Client: The target is a bacterial nucleoid DNA-binding protein from Nitrosomonadales: MATTEKKVIIGKSELVDLLATNGRNKKEAQEALNDVLAVITDALAKGNDVNIIGFGKFKVTHKPAYDGRNPANGETLKIAASNRVSFSVGASLKSAVNK

The starting antibody Fv, numbered sequentially along each chain, is: VH: QVQLQQSGAELVRPGASVTLSCKASGYTFTPDYIHWVKQTPVHGLEWIGTIDPEDGEIAYNQKFKGKAILTAGKSSSTAYMELRSLTSEDSAVYYCTGEFGNLDYWGQGTLVTVSA VL: DVVMTQTPLSLPVSLGDQASISCRSSQSLVDDNGFTWLHWYLQKPGQSPNLLIYKVSDRRSGVPDRFSGSGSGTDFTLKISRVEAEDLGVYFCSQTLRYPLTFGGGTKLEIK

Folding the sequences together gives this model.
Amino acid sequence: MATTEKKVIIGKSELVDLLATNGRNKKEAQEALNDVLAVITDALAKGNDVNIIGFGKFKVTHKPAYDGRNPANGETLKIAASNRVSFSVGASLKSAVNK
Amino acid sequence: QVQLQQSGAELVRPGASVTLSCKASGYTFTPDYIHWVKQTPVHGLEWIGTIDPEDGEIAYNQKFKGKAILTAGKSSSTAYMELRSLTSEDSAVYYCTGEFGNLDYWGQGTLVTVSA
Amino acid sequence: DVVMTQTPLSLPVSLGDQASISCRSSQSLVDDNGFTWLHWYLQKPGQSPNLLIYKVSDRRSGVPDRFSGSGSGTDFTLKISRVEAEDLGVYFCSQTLRYPLTFGGGTKLEIK
């Protein structure tokens, strides 16, 4: 539950800084992070799920096309098929945040 | 292994309503979609509608709007279909299916017989 | 609505024969991302339908490789290279590109 504005948000640059350790410089950390994100993105774009045991699963769900209605004039509005990506938390990650 | 268990056969009178159930076991019951399908010799397989059990979004075949009402109980791992104002044309085998990614799983079917 | 037309309605075979079943859709089943939402099911006698092949050609885990799917756009084929007794039943194609989801009328694969 988000209850304060003092919660720290860890963005991409902060992740890179955290990864730049133990012999990795900032450039190496940035490249590694970008590569992981790119591999995940490419797999999902092909319609495949990405399951990282202990962490979680990215899932692609097909949403069929349908005819909706334009609320302004009541005419048929053709809605194209699309994909939804969702993430479910794995057991180990769930345990890590609920000690 | 995912298993879908449907409620037993129904013998009902015209004008009545019936509620069919579909209970999942084997995995957490949070499929991407739960579909209901009618099978008759005359019309073959007909899609009735689909429910997303996570957010309750429902799509109905226009042919079955007002006839069928879909619901799902997330905590009980059970989906329901109510069939209203039954006529002899509603006599059929009704299937539920659960969609998980590229896979789906079908229940064993429930025979509904509408007889005066 | 997308109409799915299967041929033949009945396909008598001897065990070991090759079988070929056709499915035609009234409109393209290809989405904007290039995926084709055409699937094949088998309903064995006394059983519910069971998915064999999804998205034209992808076999479900556990489905023998004697089953293959092909096609594009609106014309699709299911082929069984060597029919076995367990393959007998009614085959359905289906589409999930758009609502309402629709099925073909079925093809009964039977002995003789």

Consultant: Every structure and outcome here is computed, and none rests on measured binding.

Client: What happens with VL W37M and L101Q? Framework residue W37 lies against target H62, and L101 in CDR-L3 against P64.

Consultant: Predicted binding is greatly reduced, and the variant has no reliable placement on the target. Losing a broad ring and a nonpolar contact together may leave those target rings poorly supported.

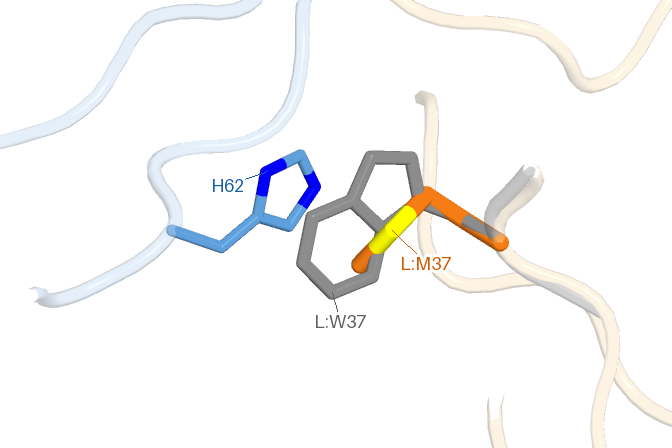
VL W37M near H62, overlaid on the earlier pose, with the old side chain gray, the new one orange and the target blue. Dashes in these pictures mark polar contacts in a single prediction; the text counts only contacts that most of the models share.

Client: And VH Y33W with VL W37S and T96N? Y33 in CDR-H1 rests on target T61 and H62 and hydrogen-bonds to the H62 backbone. W37 and T96 also contact H62.

Consultant: Again predicted binding is sharply reduced, with no trustworthy pose. Disturbing the surroundings of H62 from both chains is a plausible cause, though no single replacement can be blamed.

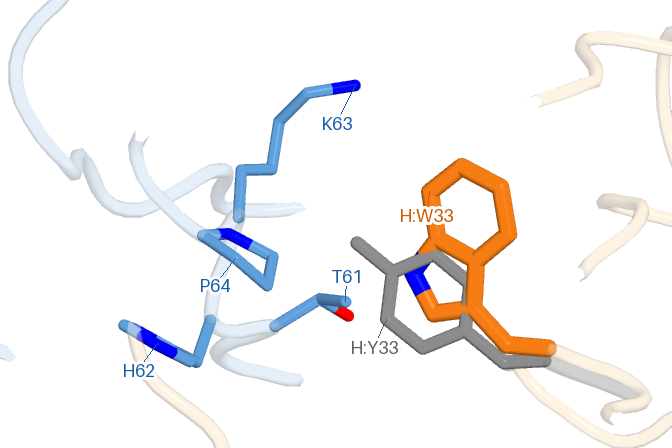
VH Y33W overlaid on the earlier pose, beside target T61, H62, K63 and P64.

Client: How about VL D32E and L97K? D32 grazes target A80, while L97 makes a backbone-to-backbone hydrogen bond with A65.

Consultant: Predicted binding is essentially unchanged, so the starting sequence remains the working design. Both contacts persist, probably because one is marginal and the other needs no particular side chain.

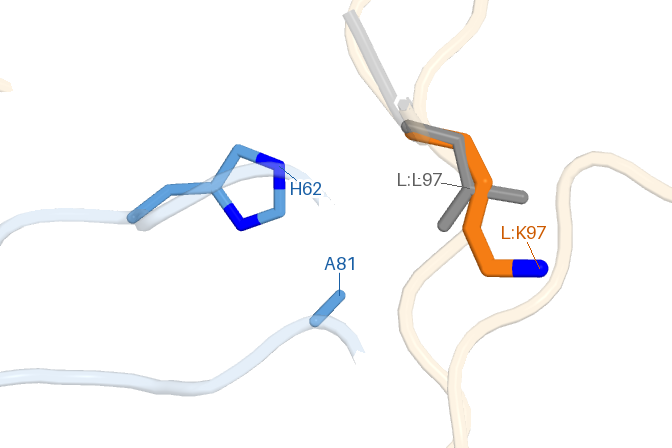
VL L97K with target H62 and A81.

Client: Take VH Y33E with VL Y99R and L101Q. Y33 holds target T61 and H62, Y99 lies against P64 and Y66 and bonds to the A65 backbone, and L101 touches P64.

Consultant: These leave predicted binding much reduced and the pose uncertain. Charged and polar side chains probably substitute poorly for surfaces that nestle against the target's rings.

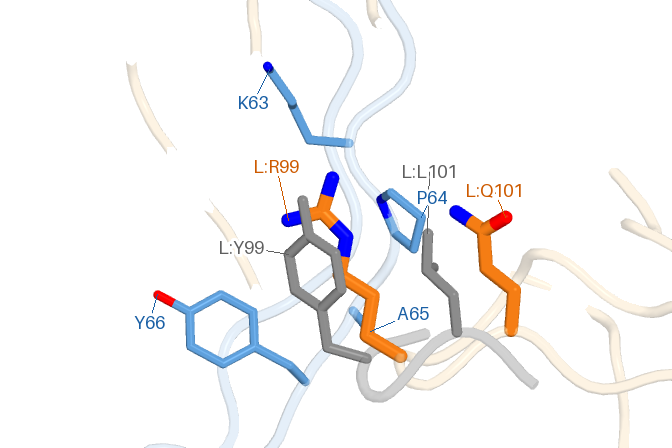
VL Y99R and L101Q beside target K63, P64, A65 and Y66.

Client: What of VH D32A and VL L97V? D32 touches target K59 and T61, forming a salt bridge with the lysine, and L97 has its backbone bond to A65.

Consultant: Predicted binding is reduced. V97 keeps the backbone bond, whereas A32 retains only the T61 contact. The lost charge pair is the likelier cause, although the valine may contribute.

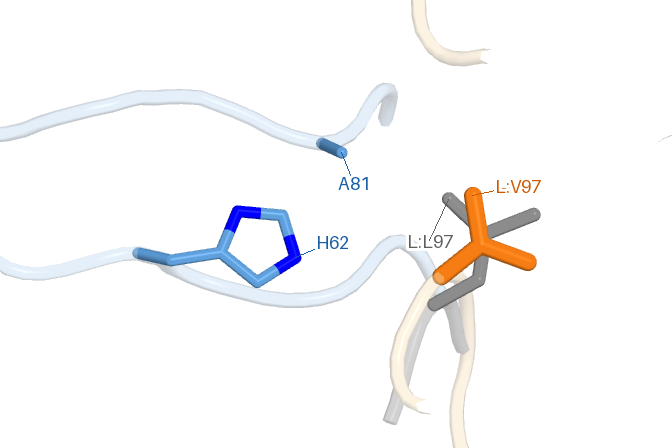
VL L97V with target H62 and A81.

Client: Consider VH D55Y with VL R98F and Y99L. D55 just reaches target R84. R98 touches A65 and pairs with D67, and Y99 contacts P64, A65 and Y66.

Consultant: The variant shows heavily reduced predicted binding and no dependable pose. Phenylalanine cannot form the salt bridge, and leucine lacks tyrosine's flat face; either loss could matter.

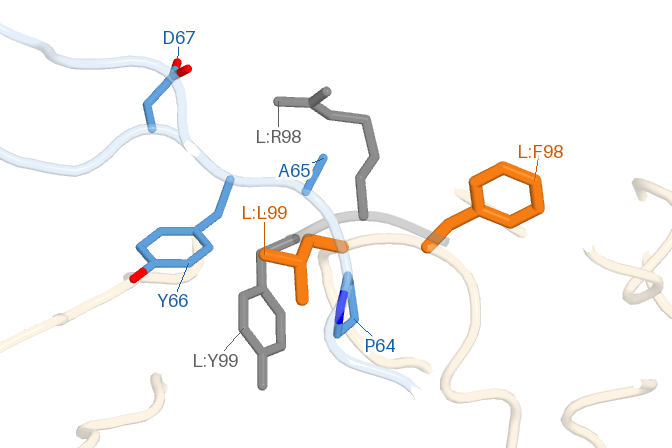
VL Y99L and R98F near target P64, A65, Y66 and D67.

Client: And VL D31I with L101Y? D31 in CDR-L1 brushes target A81, and L101 sits against P64.

Consultant: Here predicted binding is reduced. The model cannot place the variant with confidence, so contacts offer no explanation.

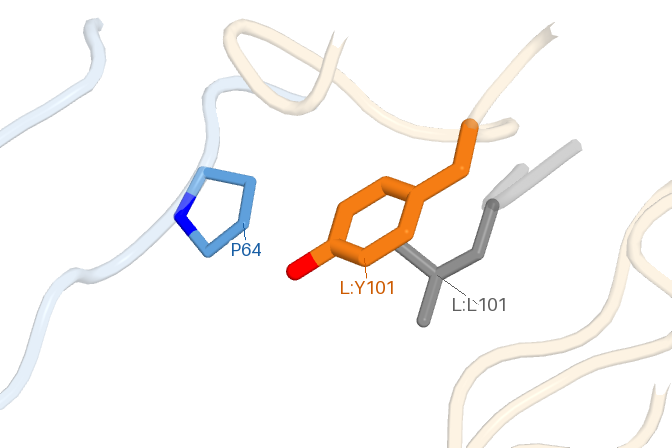
VL L101Y beside target P64.

Client: Suppose VL L101Y comes with VH F100D and L103D. L101 touches P64, while those CDR-H3 residues have no consistent target contact.

Consultant: Predicted binding is improved, and this becomes the working design. D100 forms salt bridges with target K57 and K59, plus a backbone hydrogen bond to K57. D103 lies at the edge of D49 and K57, and Y101 rests on P64.

The pose shifts. VH T30 gains hydrogen bonds to K59 and S88, and VH D32 to R84, while those from VH Y33 and VL T96 to H62 and from VL L97 to A65 disappear. Acids facing a lysine-rich strand plausibly explain the gain, especially as L101Y brought none alongside D31I, but no replacement is isolated.

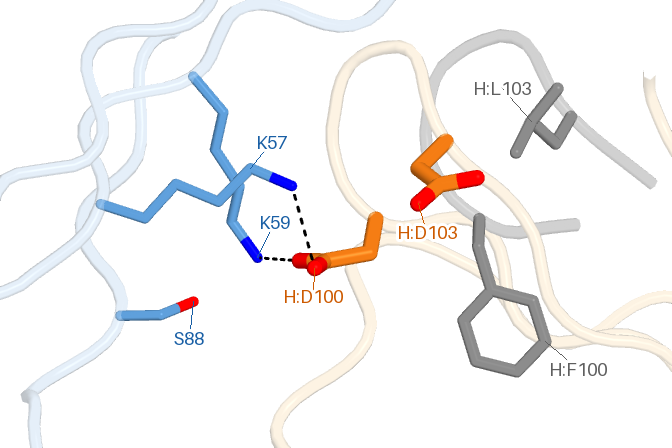
VH F100D and L103D with target K57, K59 and S88.

Client: From there, what about VH D32E and G101I with VL D31K? D32 now engages target K59, T61, R84 and S86. G101 skims D49 and K59 through T61, and D31 skims H62 and N83.

Consultant: Predicted binding is strongly reduced, with no credible pose. Glutamate may overreach the aspartate's partners, isoleucine may crowd the strand, and lysine adds positive charge against a basic target.

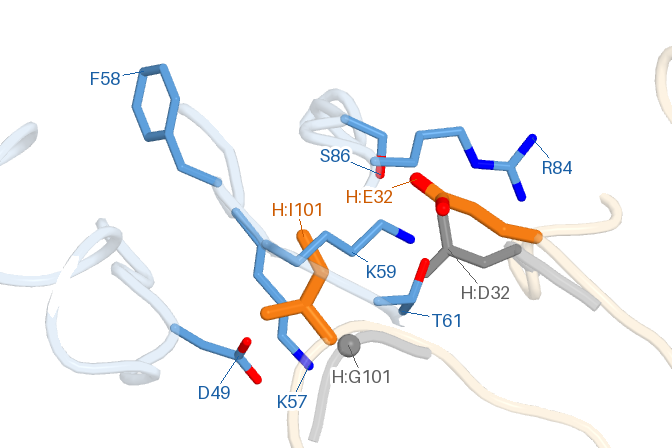
VH D32E and G101I overlaid on the earlier pose, near target D49, K59, T61, R84 and S86.

Client: How do VH N102G and D103E fare with VL F35D? N102 hydrogen-bonds to target G47 and D49, D103 is just within reach of D49 and K57, and F35 covers A45, K46 and G47.

Consultant: They give greatly reduced predicted binding and an unresolved pose. Removing both the amide and the aromatic ring probably loosens the hold on this helix end and its adjoining loop.

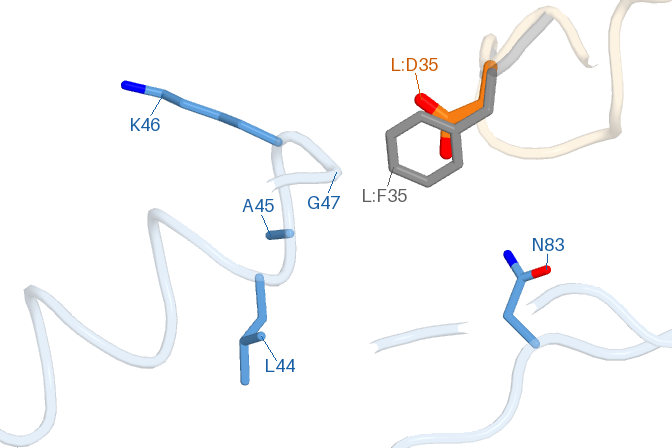
VL F35D overlaid on the earlier pose, near target A45, K46 and G47.

Client: And VH P53T with VL T96S? P53 in CDR-H2 makes no lasting contact, and T96 only brushes target H62 and P64.

Consultant: With this pair predicted binding is improved, and both join the working design. Neither gains a contact itself. Elsewhere, VH E54 forms a salt bridge with target R84 and VL D31 hydrogen-bonds to N83, while VH D32 loses its R84 bond and VH E99 its T61 contact. Removing proline may let the loop reposition E54, but the serine could equally contribute.

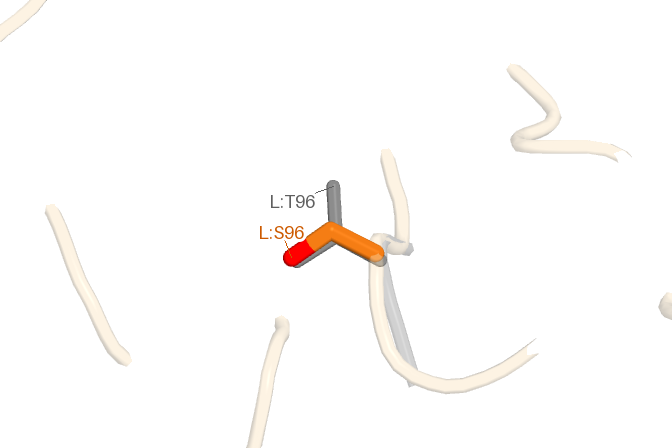
VL T96S, with no target residue near enough to be drawn.

Client: What follows from VH E54T, G101I and D103R? E54 pairs with target R84, G101 lies close to D49 and the K59 strand, and D103 is near D49 and K57.

Consultant: Predicted binding is severely reduced, and no pose is convincing. The variant gives up a salt bridge, brings arginine near a lysine and again adds bulk at 101, all plausible penalties.

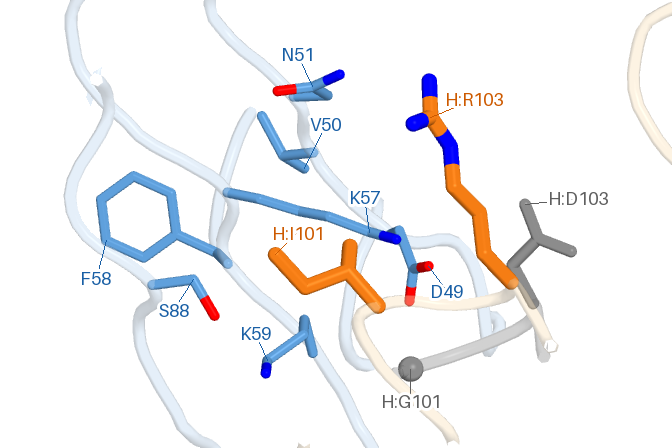
VH G101I and D103R overlaid on the earlier pose, near target D49, K57, K59 and S88.

Client: What about VH E57M and D100E with VL Y99I? E57 touches target Y66, D100 pairs with K57 and K59, and Y99 lies on P64 and Y66.

Consultant: The result is much reduced predicted binding, without a settled pose. Glutamate keeps the charge, so its extra length or the altered packing around Y66 may be responsible.

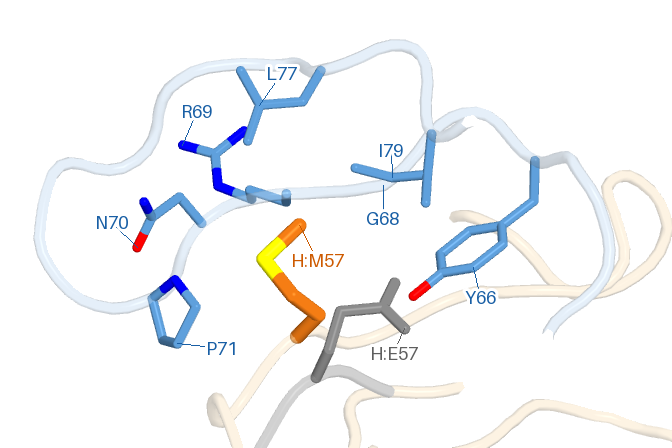
VH E57M with target Y66, R69, P71 and neighboring residues.

Client: And VL D31E with S96G? D31 hydrogen-bonds to target N83, while S96 grazes H62 and P64.

Consultant: Predicted binding is reduced. E31 trades N83 for a hydrogen bond to H62 and contact with A81, and the G96 backbone also bonds to H62. VL R98 pairs with D67, but VH E57 leaves Y66, VL F35 leaves A45 and VL W37 leaves T61. The new polar contacts apparently do not make up for what is lost.

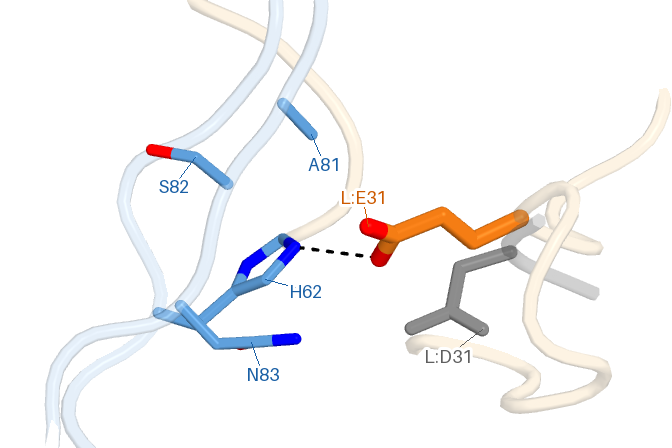
VL D31E with target H62, A81, S82 and N83.

Client: Consider VH T28W and D103H. T28 in CDR-H1 hardly reaches target K94, and D103 is on the fringe of D49 and K57.

Consultant: For this variant predicted binding is greatly reduced. W28 settles against A91 and K94, and H103 stays peripheral. Some hydrogen bonds appear, but VL D31 loses N83, VH Y33 loses R84 and VH E57 loses Y66. The bulky ring may tilt the binder, or the acid at 103 may matter despite its slight contact.

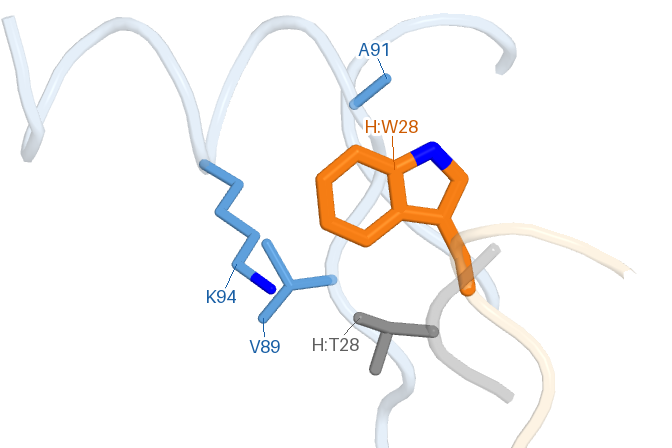
VH T28W beside target V89, A91 and K94.

Client: How about VH T30Y and VL L97I? T30 now only skims target K59 and S88, and L97 rests on H62, hydrogen-bonding to it through its backbone.

Consultant: Predicted binding stays about the same, so neither is carried forward. Both positions keep their contacts, and VH D100 adds packing against K57. A marginal site and a backbone bond probably leave room for such replacements.

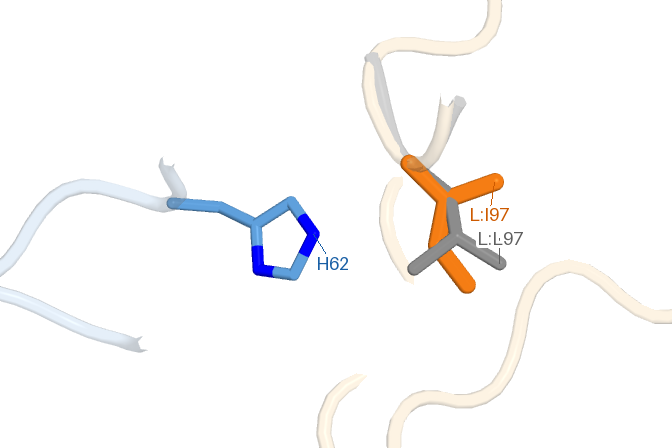
VL L97I beside target H62.

Client: And VH D55G and N102D with VL Y101L? D55 now forms a salt bridge with target K63, N102 bonds to G47 and D49, and Y101 lies on P64.

Consultant: Predicted binding is sharply reduced, and the pose moves. G55 has no stable contact, L101 scarcely reaches P64, and D102 shifts to K59. VH D32 loses K59, T61 and S86, while VL F35 and W37 pick up V60. Repulsion between D102 and target D49 could drive the shift, though the other replacements also give up contacts.

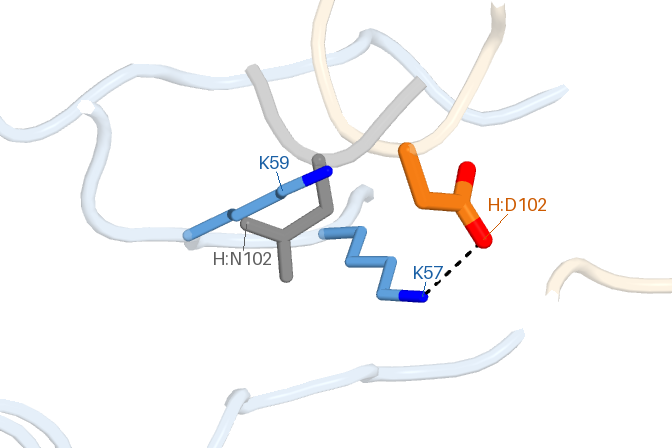
VH N102D near target K57 and K59, with the old binder overlaid on the new pose.

Client: Which design comes out best overall?

Consultant: The working design carrying VH P53T, F100D and L103D with VL T96S and L101Y. Its predicted binding is greatly improved over the start, with moderate confidence in the modelled interface. Its sequence is: VH: QVQLQQSGAELVRPGASVTLSCKASGYTFTPDYIHWVKQTPVHGLEWIGTIDTEDGEIAYNQKFKGKAILTAGKSSSTAYMELRSLTSEDSAVYYCTGEDGNDDYWGQGTLVTVSA VL: DVVMTQTPLSLPVSLGDQASISCRSSQSLVDDNGFTWLHWYLQKPGQSPNLLIYKVSDRRSGVPDRFSGSGSGTDFTLKISRVEAEDLGVYFCSQSLRYPYTFGGGTKLEIK

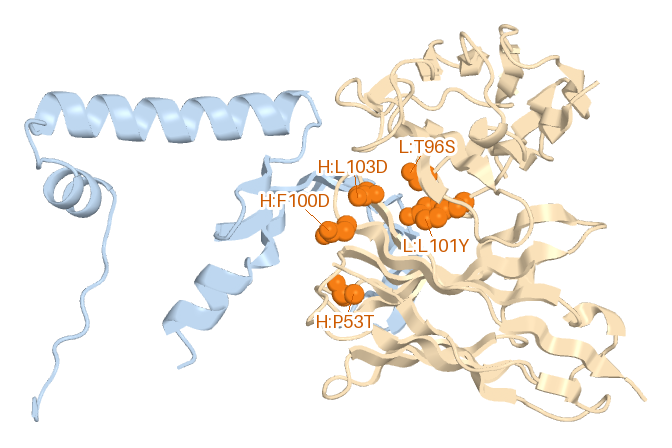
The final complex, with the target pale blue, the binder pale orange and side chains that differ from the start as orange spheres.

Client: What does this target want from a binder?

Consultant: The predictions favor acids facing its basic strands: VH D32 and D100 at K59 and K57, and VH D52, E54 and D55 around K63 and R84. They also favor aromatic surfaces, with VH Y33 and VL W37 at T61 and H62, VL Y99 and Y101 around P64 and Y66, and VL F35 over A45 to G47. Neutral VH N102 suits the G47 to D49 loop, and VL D31 supplies a hydrogen bond to N83. VL 97, bonding through its backbone, appears more tolerant.

The predictions argue against stripping those rings, lengthening the aspartates at VH 32 and 100, adding bulk at VH G101, giving up the acid at VH 103, or making VH 102 acidic beside target D49. Since the replacements come in groups, these patterns are firmer than the verdict on any one residue.